How can a binder grip a surface made largely of methionine side chains, which are flexible and nonpolar, and of loops whose backbone offers hydrogen bonds? That is the problem posed by this site on CopC, a methionine-rich copper-binding protein from Sphingomonadaceae. The binder is a nanobody, numbered sequentially along its chain. All structures and binding outcomes here are computational estimates, and none has been measured.

Target sequence: MRSLISALATTTLIVAAPALAHPKLLASTPAANATVKPLAKVELSFSEALVARLSTAQLVMTGMPGMADHPAMPMQGRVAIGPDGKSLVVTFARPLAAGSYRLSYQVVSADTHKVEGAIEFKVR

Starting nanobody, the first working design: QVQLQESGGGLVQAGGSLRLSCAASGSISSNNYWTWYRQAPGKQREWVATMMSSGSTKYASSVEGRFTLSRDNAKNTVYLQMNSLKPEDTAVYYCNLLMDFRFYWGQGTQVTVSS

In silico complex, binder last:
Amino acid sequence: MRSLISALATTTLIVAAPALAHPKLLASTPAANATVKPLAKVELSFSEALVARLSTAQLVMTGMPGMADHPAMPMQGRVAIGPDGKSLVVTFARPLAAGSYRLSYQVVSADTHKVEGAIEFKVR
Amino acid sequence: QVQLQESGGGLVQAGGSLRLSCAASGSISSNNYWTWYRQAPGKQREWVATMMSSGSTKYASSVEGRFTLSRDNAKNTVYLQMNSLKPEDTAVYYCNLLMDFRFYWGQGTQVTVSS
């Protein structure tokens, strides 16, 4: 008498946790903490489509080469959503002068989630 | 397009006063920042005072309470009133205008404070 032992395959259920549908910064031009030549555009690519009228960015010059103390100087740029609907594009009337910069952003996804952040870069 | 000319520097005894002027030639946009910097012999250039585009003023801690920044928009001119001068204030003072994402620099004016 051969007893057939049925091997129960233990299927491990991997339960995916619900993902929060928040826009995530995927890339920036210039890259965070980069040193670049004068540029007139900063582009931030996000994981989700953005709502233009609810998405903002502010540029601040935080320093100049060779100076330890410098007041933060807000600088006005034009904010738009790029053609893919997922990028925040900030343009300036002229290439940025040499200095240290912080671009702060507040973006709202099409599903109404809000994310804030900043990138820093230098122009030489 | 814009050129800056500083004036009002000179030799003064400690405790004295001077008024620096910086006049701009050409058109000034409404969103601008006027800044005074200074550089003493053998030292790095340092920030002194800034007039924000709103008209509010900010000062380095070493000069706050002694220096006052003002402007005359009709003349496209900023002034730095320097009171209670110290030998440590001896430097070349540079005017700077940040406008349209560009810096414009003056050639500097010498301030010498004797003890």

Problem. What follows from F101L and R102N in CDR3?

Solution. The pair is computed to be unfavorable. Binder F101 rests against target M75, F92 and L96, while binder R102 lies near the like-charged target R94. The variant cannot be placed reliably. Losing the ring may outweigh any relief of repulsion, but the mutations are not separated.

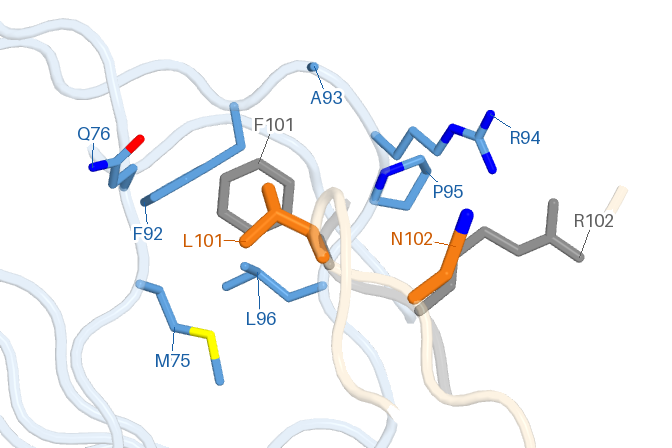
F101L and R102N near target M75, F92 and R94, with old side chains gray, new ones orange and target residues blue. Here and below, any dashes link polar atoms that lie close in one sampled model; the description keeps to bonds found in a majority of the models.

Problem. Does Y104H, also in CDR3, matter?

Solution. It is predicted to be neutral. Neither ring makes lasting contact with the target, which probably explains the indifference. The working design keeps Y104.

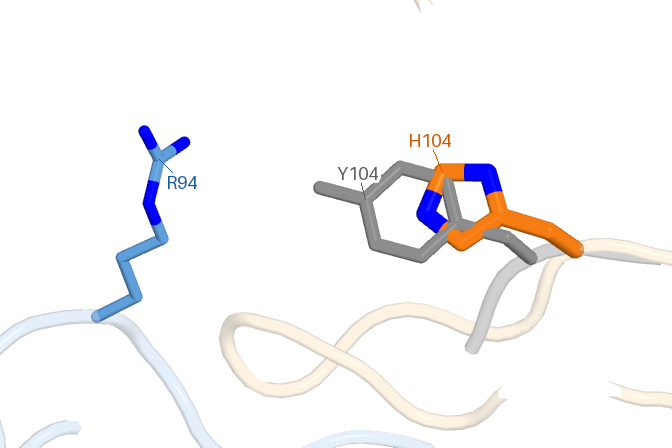
Y104H with target R94.

Problem. How do T50S in CDR2 and L98Y in CDR3 fare?

Solution. The calculation disfavors them. Binder T50 meets target P71 and binder L98 meets target M75, but the variant has no dependable pose. Serine removes a methyl group and tyrosine adds bulk, and either could spoil the fit.

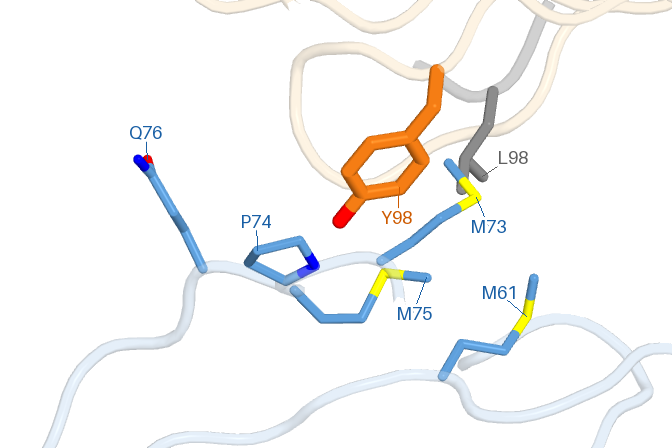
L98Y with target M61, M73 and M75.

Problem. What about L98E alone?

Solution. It is predicted to be strongly deleterious. The leucine's contact with target M75 gives way to an uncertain binding mode. Burying a carboxylate against methionine likely costs hydration without supplying a partner charge.

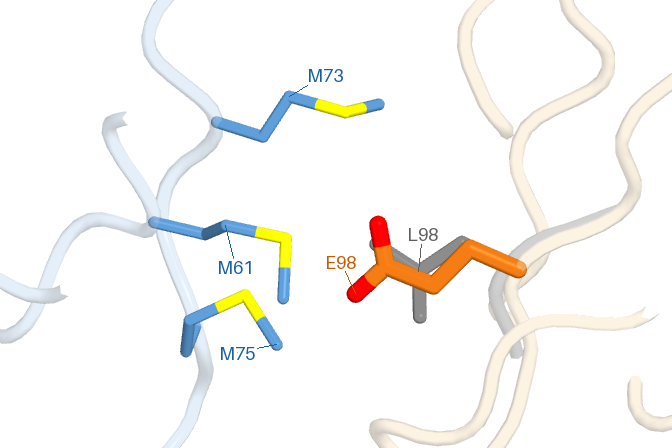
L98E with target M61, M73 and M75.

Problem. What do T50V and the CDR3 mutation F103L do?

Solution. Together they are predicted to be helpful, and the variant becomes the working design. Valine keeps threonine's contact with target P71, plausibly suiting that nonpolar ring better. Leucine, like phenylalanine, touches target M61, M64 and A97. Binder W47 also gains a hydrogen bond to the backbone of target D69. Neither mutation can claim sole credit.

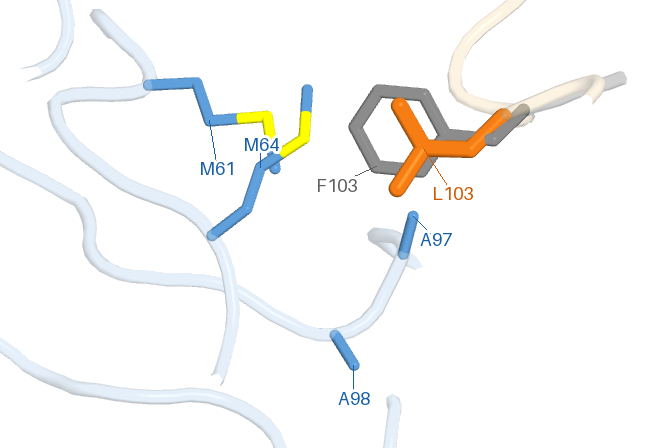
F103L with target M61, M64 and A97.

Problem. Consider Y33G in CDR1 with V50R. What happens?

Solution. The pair is computed to be highly unfavorable. Binder Y33 lies against target M73 and P74 and hydrogen-bonds to the P74 backbone. Glycine removes that side chain, while arginine brings charge to the position facing target P71. No credible pose emerges.

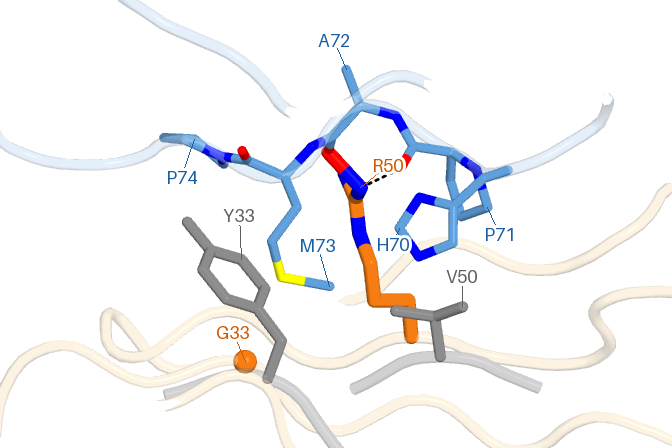
V50R and Y33G with target P71, M73 and P74.

Problem. And if V50R is paired with Y33R?

Solution. This too is predicted to be very harmful, with the pose unresolved. Arginine's length does not rescue the variant, though the shared V50R could account for both losses.

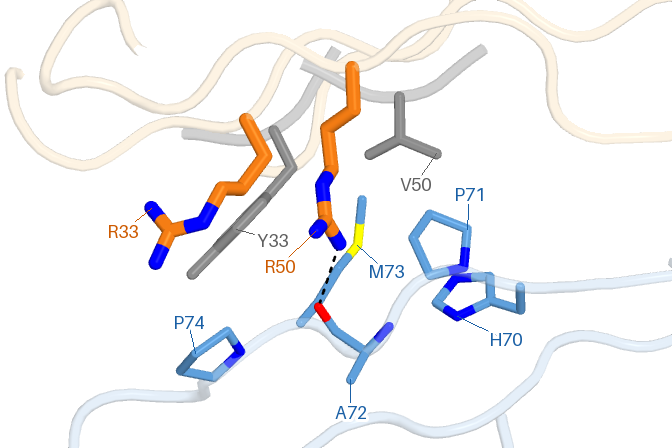
V50R and Y33R with target P71, M73 and P74.

Problem. What comes of N31V and Y33M, both in CDR1?

Solution. They are strongly disfavored by the calculation, and the binder's placement becomes uncertain. Binder N31 only grazes target Q76, so suspicion falls on losing the tyrosine over target M73 and P74. Nonpolar character alone may be insufficient there.

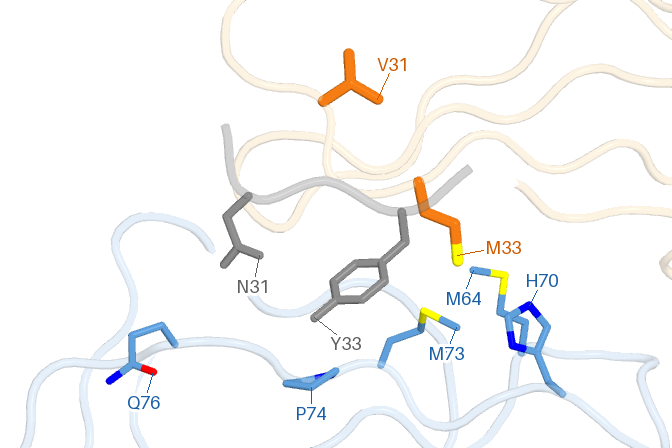
Y33M and N31V with target M73, P74 and Q76.

Problem. How does the design respond to F101Y and L103I?

Solution. The pair is predicted to be harmless but no improvement, and is not kept. Tyrosine preserves the ring's contacts and forms hydrogen bonds with the backbones of target Q76 and A97, the latter through its own backbone. Isoleucine preserves leucine's contacts. Binder L98 loses target M75, perhaps offsetting the gains.

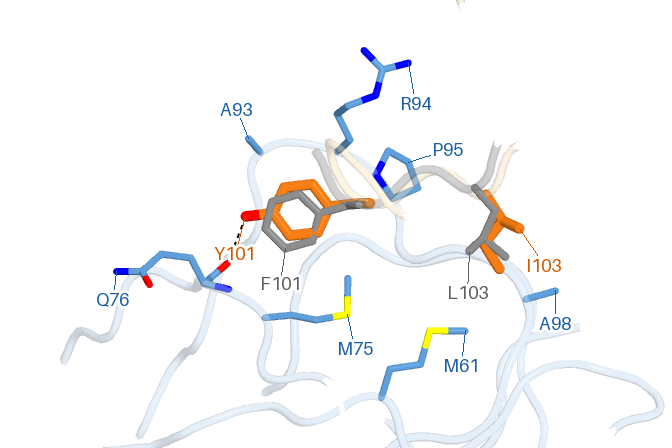
F101Y and L103I with target M61, M75 and Q76.

Problem. What is the effect of V50M with L98S?

Solution. It is computed to be very unfavorable, leaving no trustworthy pose. In the working design, binder L98 nestles among target M61, M73 and M75, a space that small, polar serine probably cannot fill. Methionine may also fit poorly against target P71.

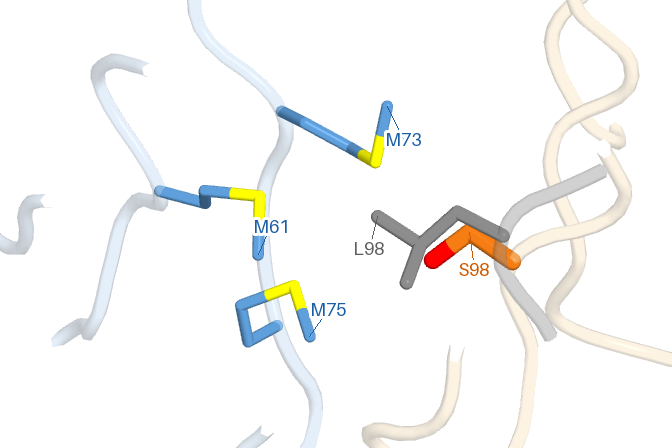
L98S with target M61, M73 and M75.

Problem. What does D100P do in CDR3?

Solution. It is predicted to be severely deleterious. The aspartate merely brushes target R94, and the proline brushes target M73 and M75. Elsewhere, binder Y33 loses its packing and hydrogen bond with target P74, and binder Y37 stops packing against target H70. Proline's constrained backbone may reshape the loop and disturb the wider interface.

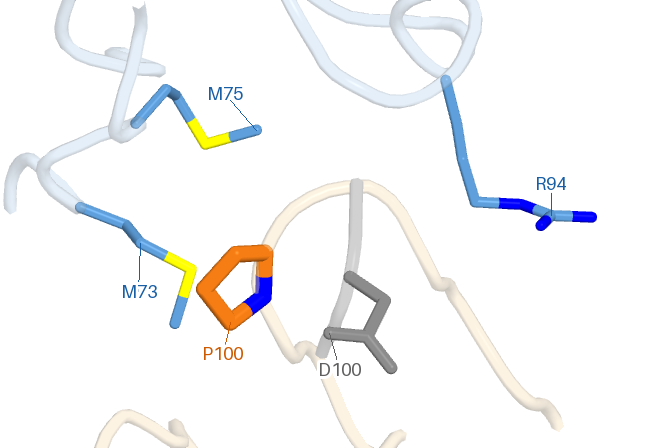
D100P with target M73, M75 and R94.

Problem. How about D100L with F101M?

Solution. The calculation disfavors the pair. Leucine, like aspartate, hardly reaches target R94. Methionine retains most of phenylalanine's neighbors and gains a backbone hydrogen bond with target A97, but loses target A93. A flexible chain may fill this space less well than a ring, although D100L could contribute.

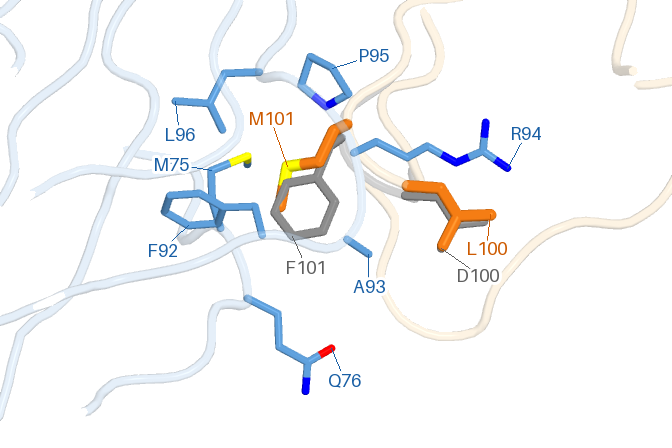
F101M and D100L with target M75, F92, A93 and R94.

Problem. What results from Y33F and R102Q?

Solution. They are predicted to be beneficial, and both enter the working design. Phenylalanine still covers target M73 and P74, so tyrosine's hydrogen bond appears dispensable. Glutamine stays against target R94 without the like charge and hydrogen-bonds to the backbone of target P95. These changes may explain the gain, which comes despite binder L103 losing target M61.

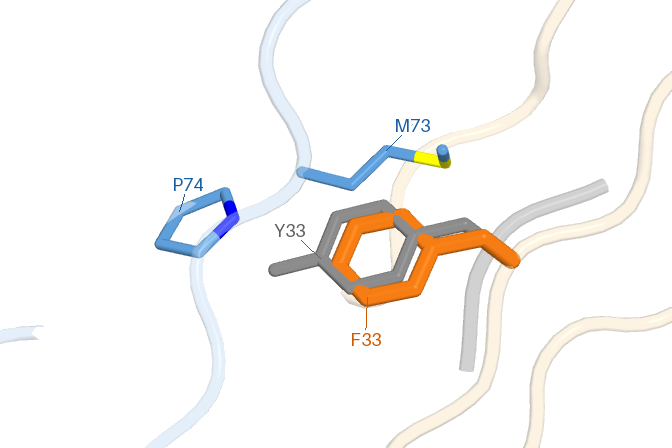
Y33F with target M73 and P74.

Problem. How do F33L and L103R fare?

Solution. They are computed to be highly unfavorable. The pose shifts, and binder residue 33 trades target P74 for M64. Arginine keeps target M64 but loses A97, hydrogen-bonding to the backbone of target A98. Binder Y37 loses its hold on target M67 and H70. New hydrogen bonds from binder N31 and W47 apparently fail to compensate.

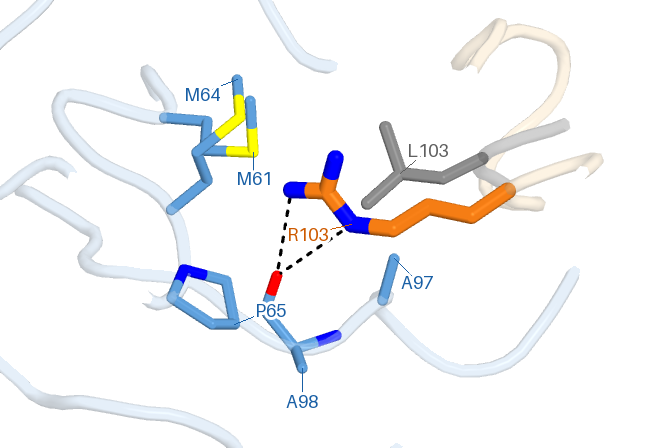
L103R with target M61, M64, A97 and A98.

Problem. What follows from S53P in CDR2 with L103M?

Solution. The calculation favors this variant, which becomes the working design. Methionine keeps target M64 and reaches M61 while giving up A97, and binder Y37 loses packing with target H70. A pliable side chain may mesh well with these methionines. Binder residue 53 makes no persistent contact before or after, so contacts cannot explain any contribution from proline.

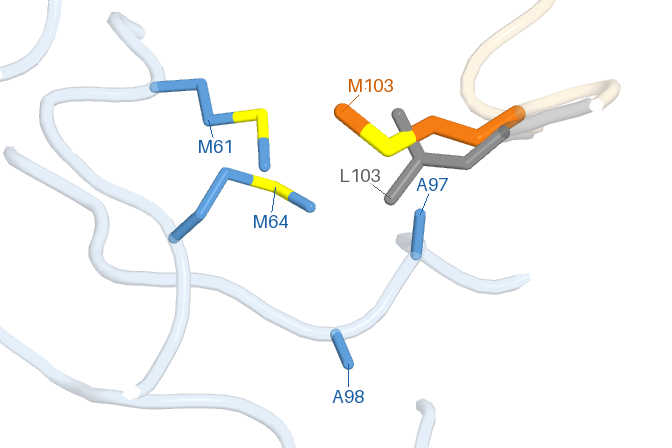
L103M with target M61, M64 and A97.

Problem. What happens with F33K and F101D?

Solution. They are predicted to be very harmful, and no reliable complex forms in the model. Charges replace the rings facing target M73 and P74 on one side and M75, F92 and L96 on the other. Both mutations probably sacrifice nonpolar burial.

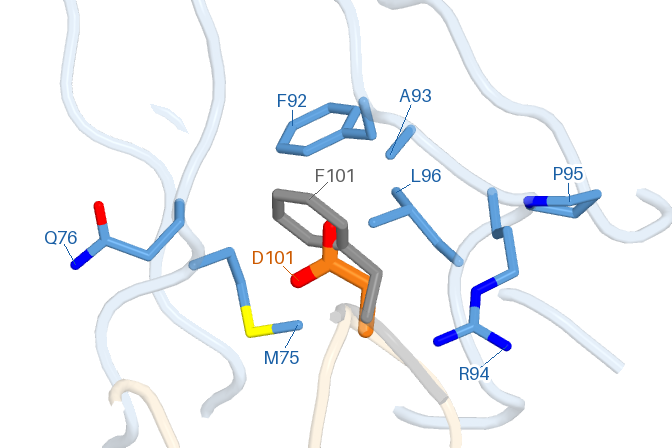
F101D with target M75, F92 and L96.

Problem. What if F33L is combined with F101Y?

Solution. The combination is strongly disfavored by the calculation. Leucine keeps target M73 but loses P74, while tyrosine gains a hydrogen bond to the backbone of target Q76 and loses L96. Binder W47 and L98 also shed contacts. Since F101Y was tolerated in an earlier pairing, F33L is the likelier cause.

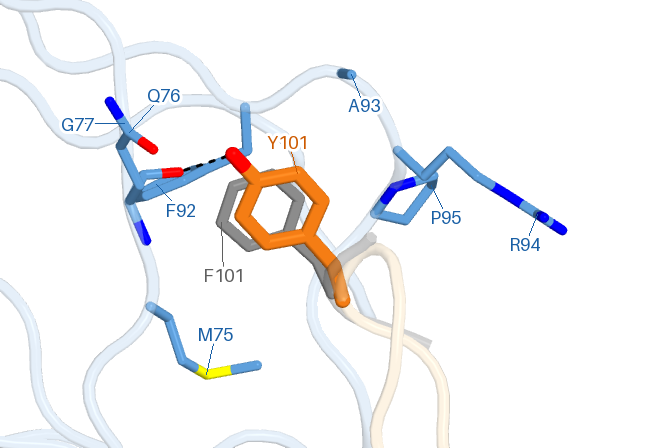
F101Y with target M75, Q76 and F92.

Problem. What does M52Y do in CDR2?

Solution. It is computed to be favorable and is kept. Methionine only skims target A72, whereas tyrosine hydrogen-bonds to its backbone, a plausible source of the gain. Binder Y37 regains packing with target H70, while binder W47 loses packing with target D69.

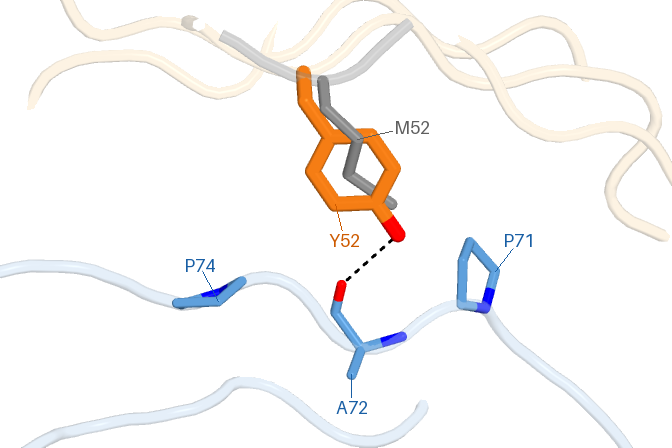
M52Y with target P71, A72 and P74.

This last variant is the best overall. It carries Y33F, T50V, M52Y, S53P, R102Q and F103M, and is predicted to bind far better than the starting nanobody, with a confidently modelled interface.

Final sequence: QVQLQESGGGLVQAGGSLRLSCAASGSISSNNFWTWYRQAPGKQREWVAVMYPSGSTKYASSVEGRFTLSRDNAKNTVYLQMNSLKPEDTAVYYCNLLMDFQMYWGQGTQVTVSS

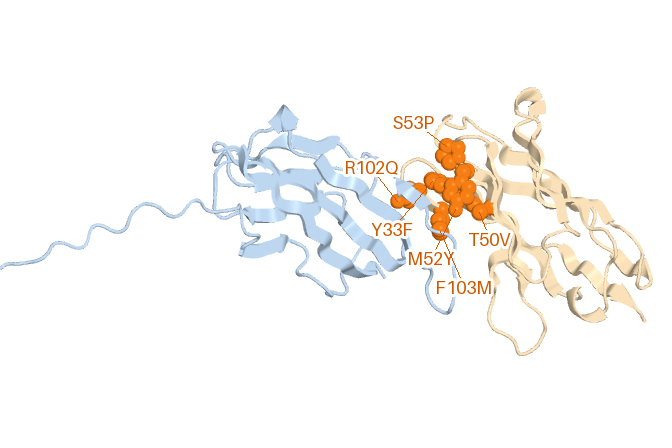
The final complex, with the target pale blue, the binder pale orange and side chains that differ from the start as orange spheres.

The predictions favor a nonpolar core, with leucine at binder position 98 against target M73 and M75 and methionine at 103 against target M61, M64 and A97. They favor aromatic rings at binder 33, over target M73 and P74, and at binder 101, against target M75, F92 and L96. Compact valine at binder 50 appears to suit target P71.

Around this core, they favor uncharged side chains that bond to the target's backbone, with binder Y52 reaching target A72 and binder Q102 reaching target P95. Framework residues Y37, Q44, R45, W47 and W105 hold the target loop from M64 to P71, though none was varied.

The calculations argue most directly against glutamate at binder 98 and proline at 100. On the less direct evidence of paired mutations, they also discourage charge at 33, 50, 101 or 103, serine or tyrosine at 98, and loss of either ring at 33 or 101.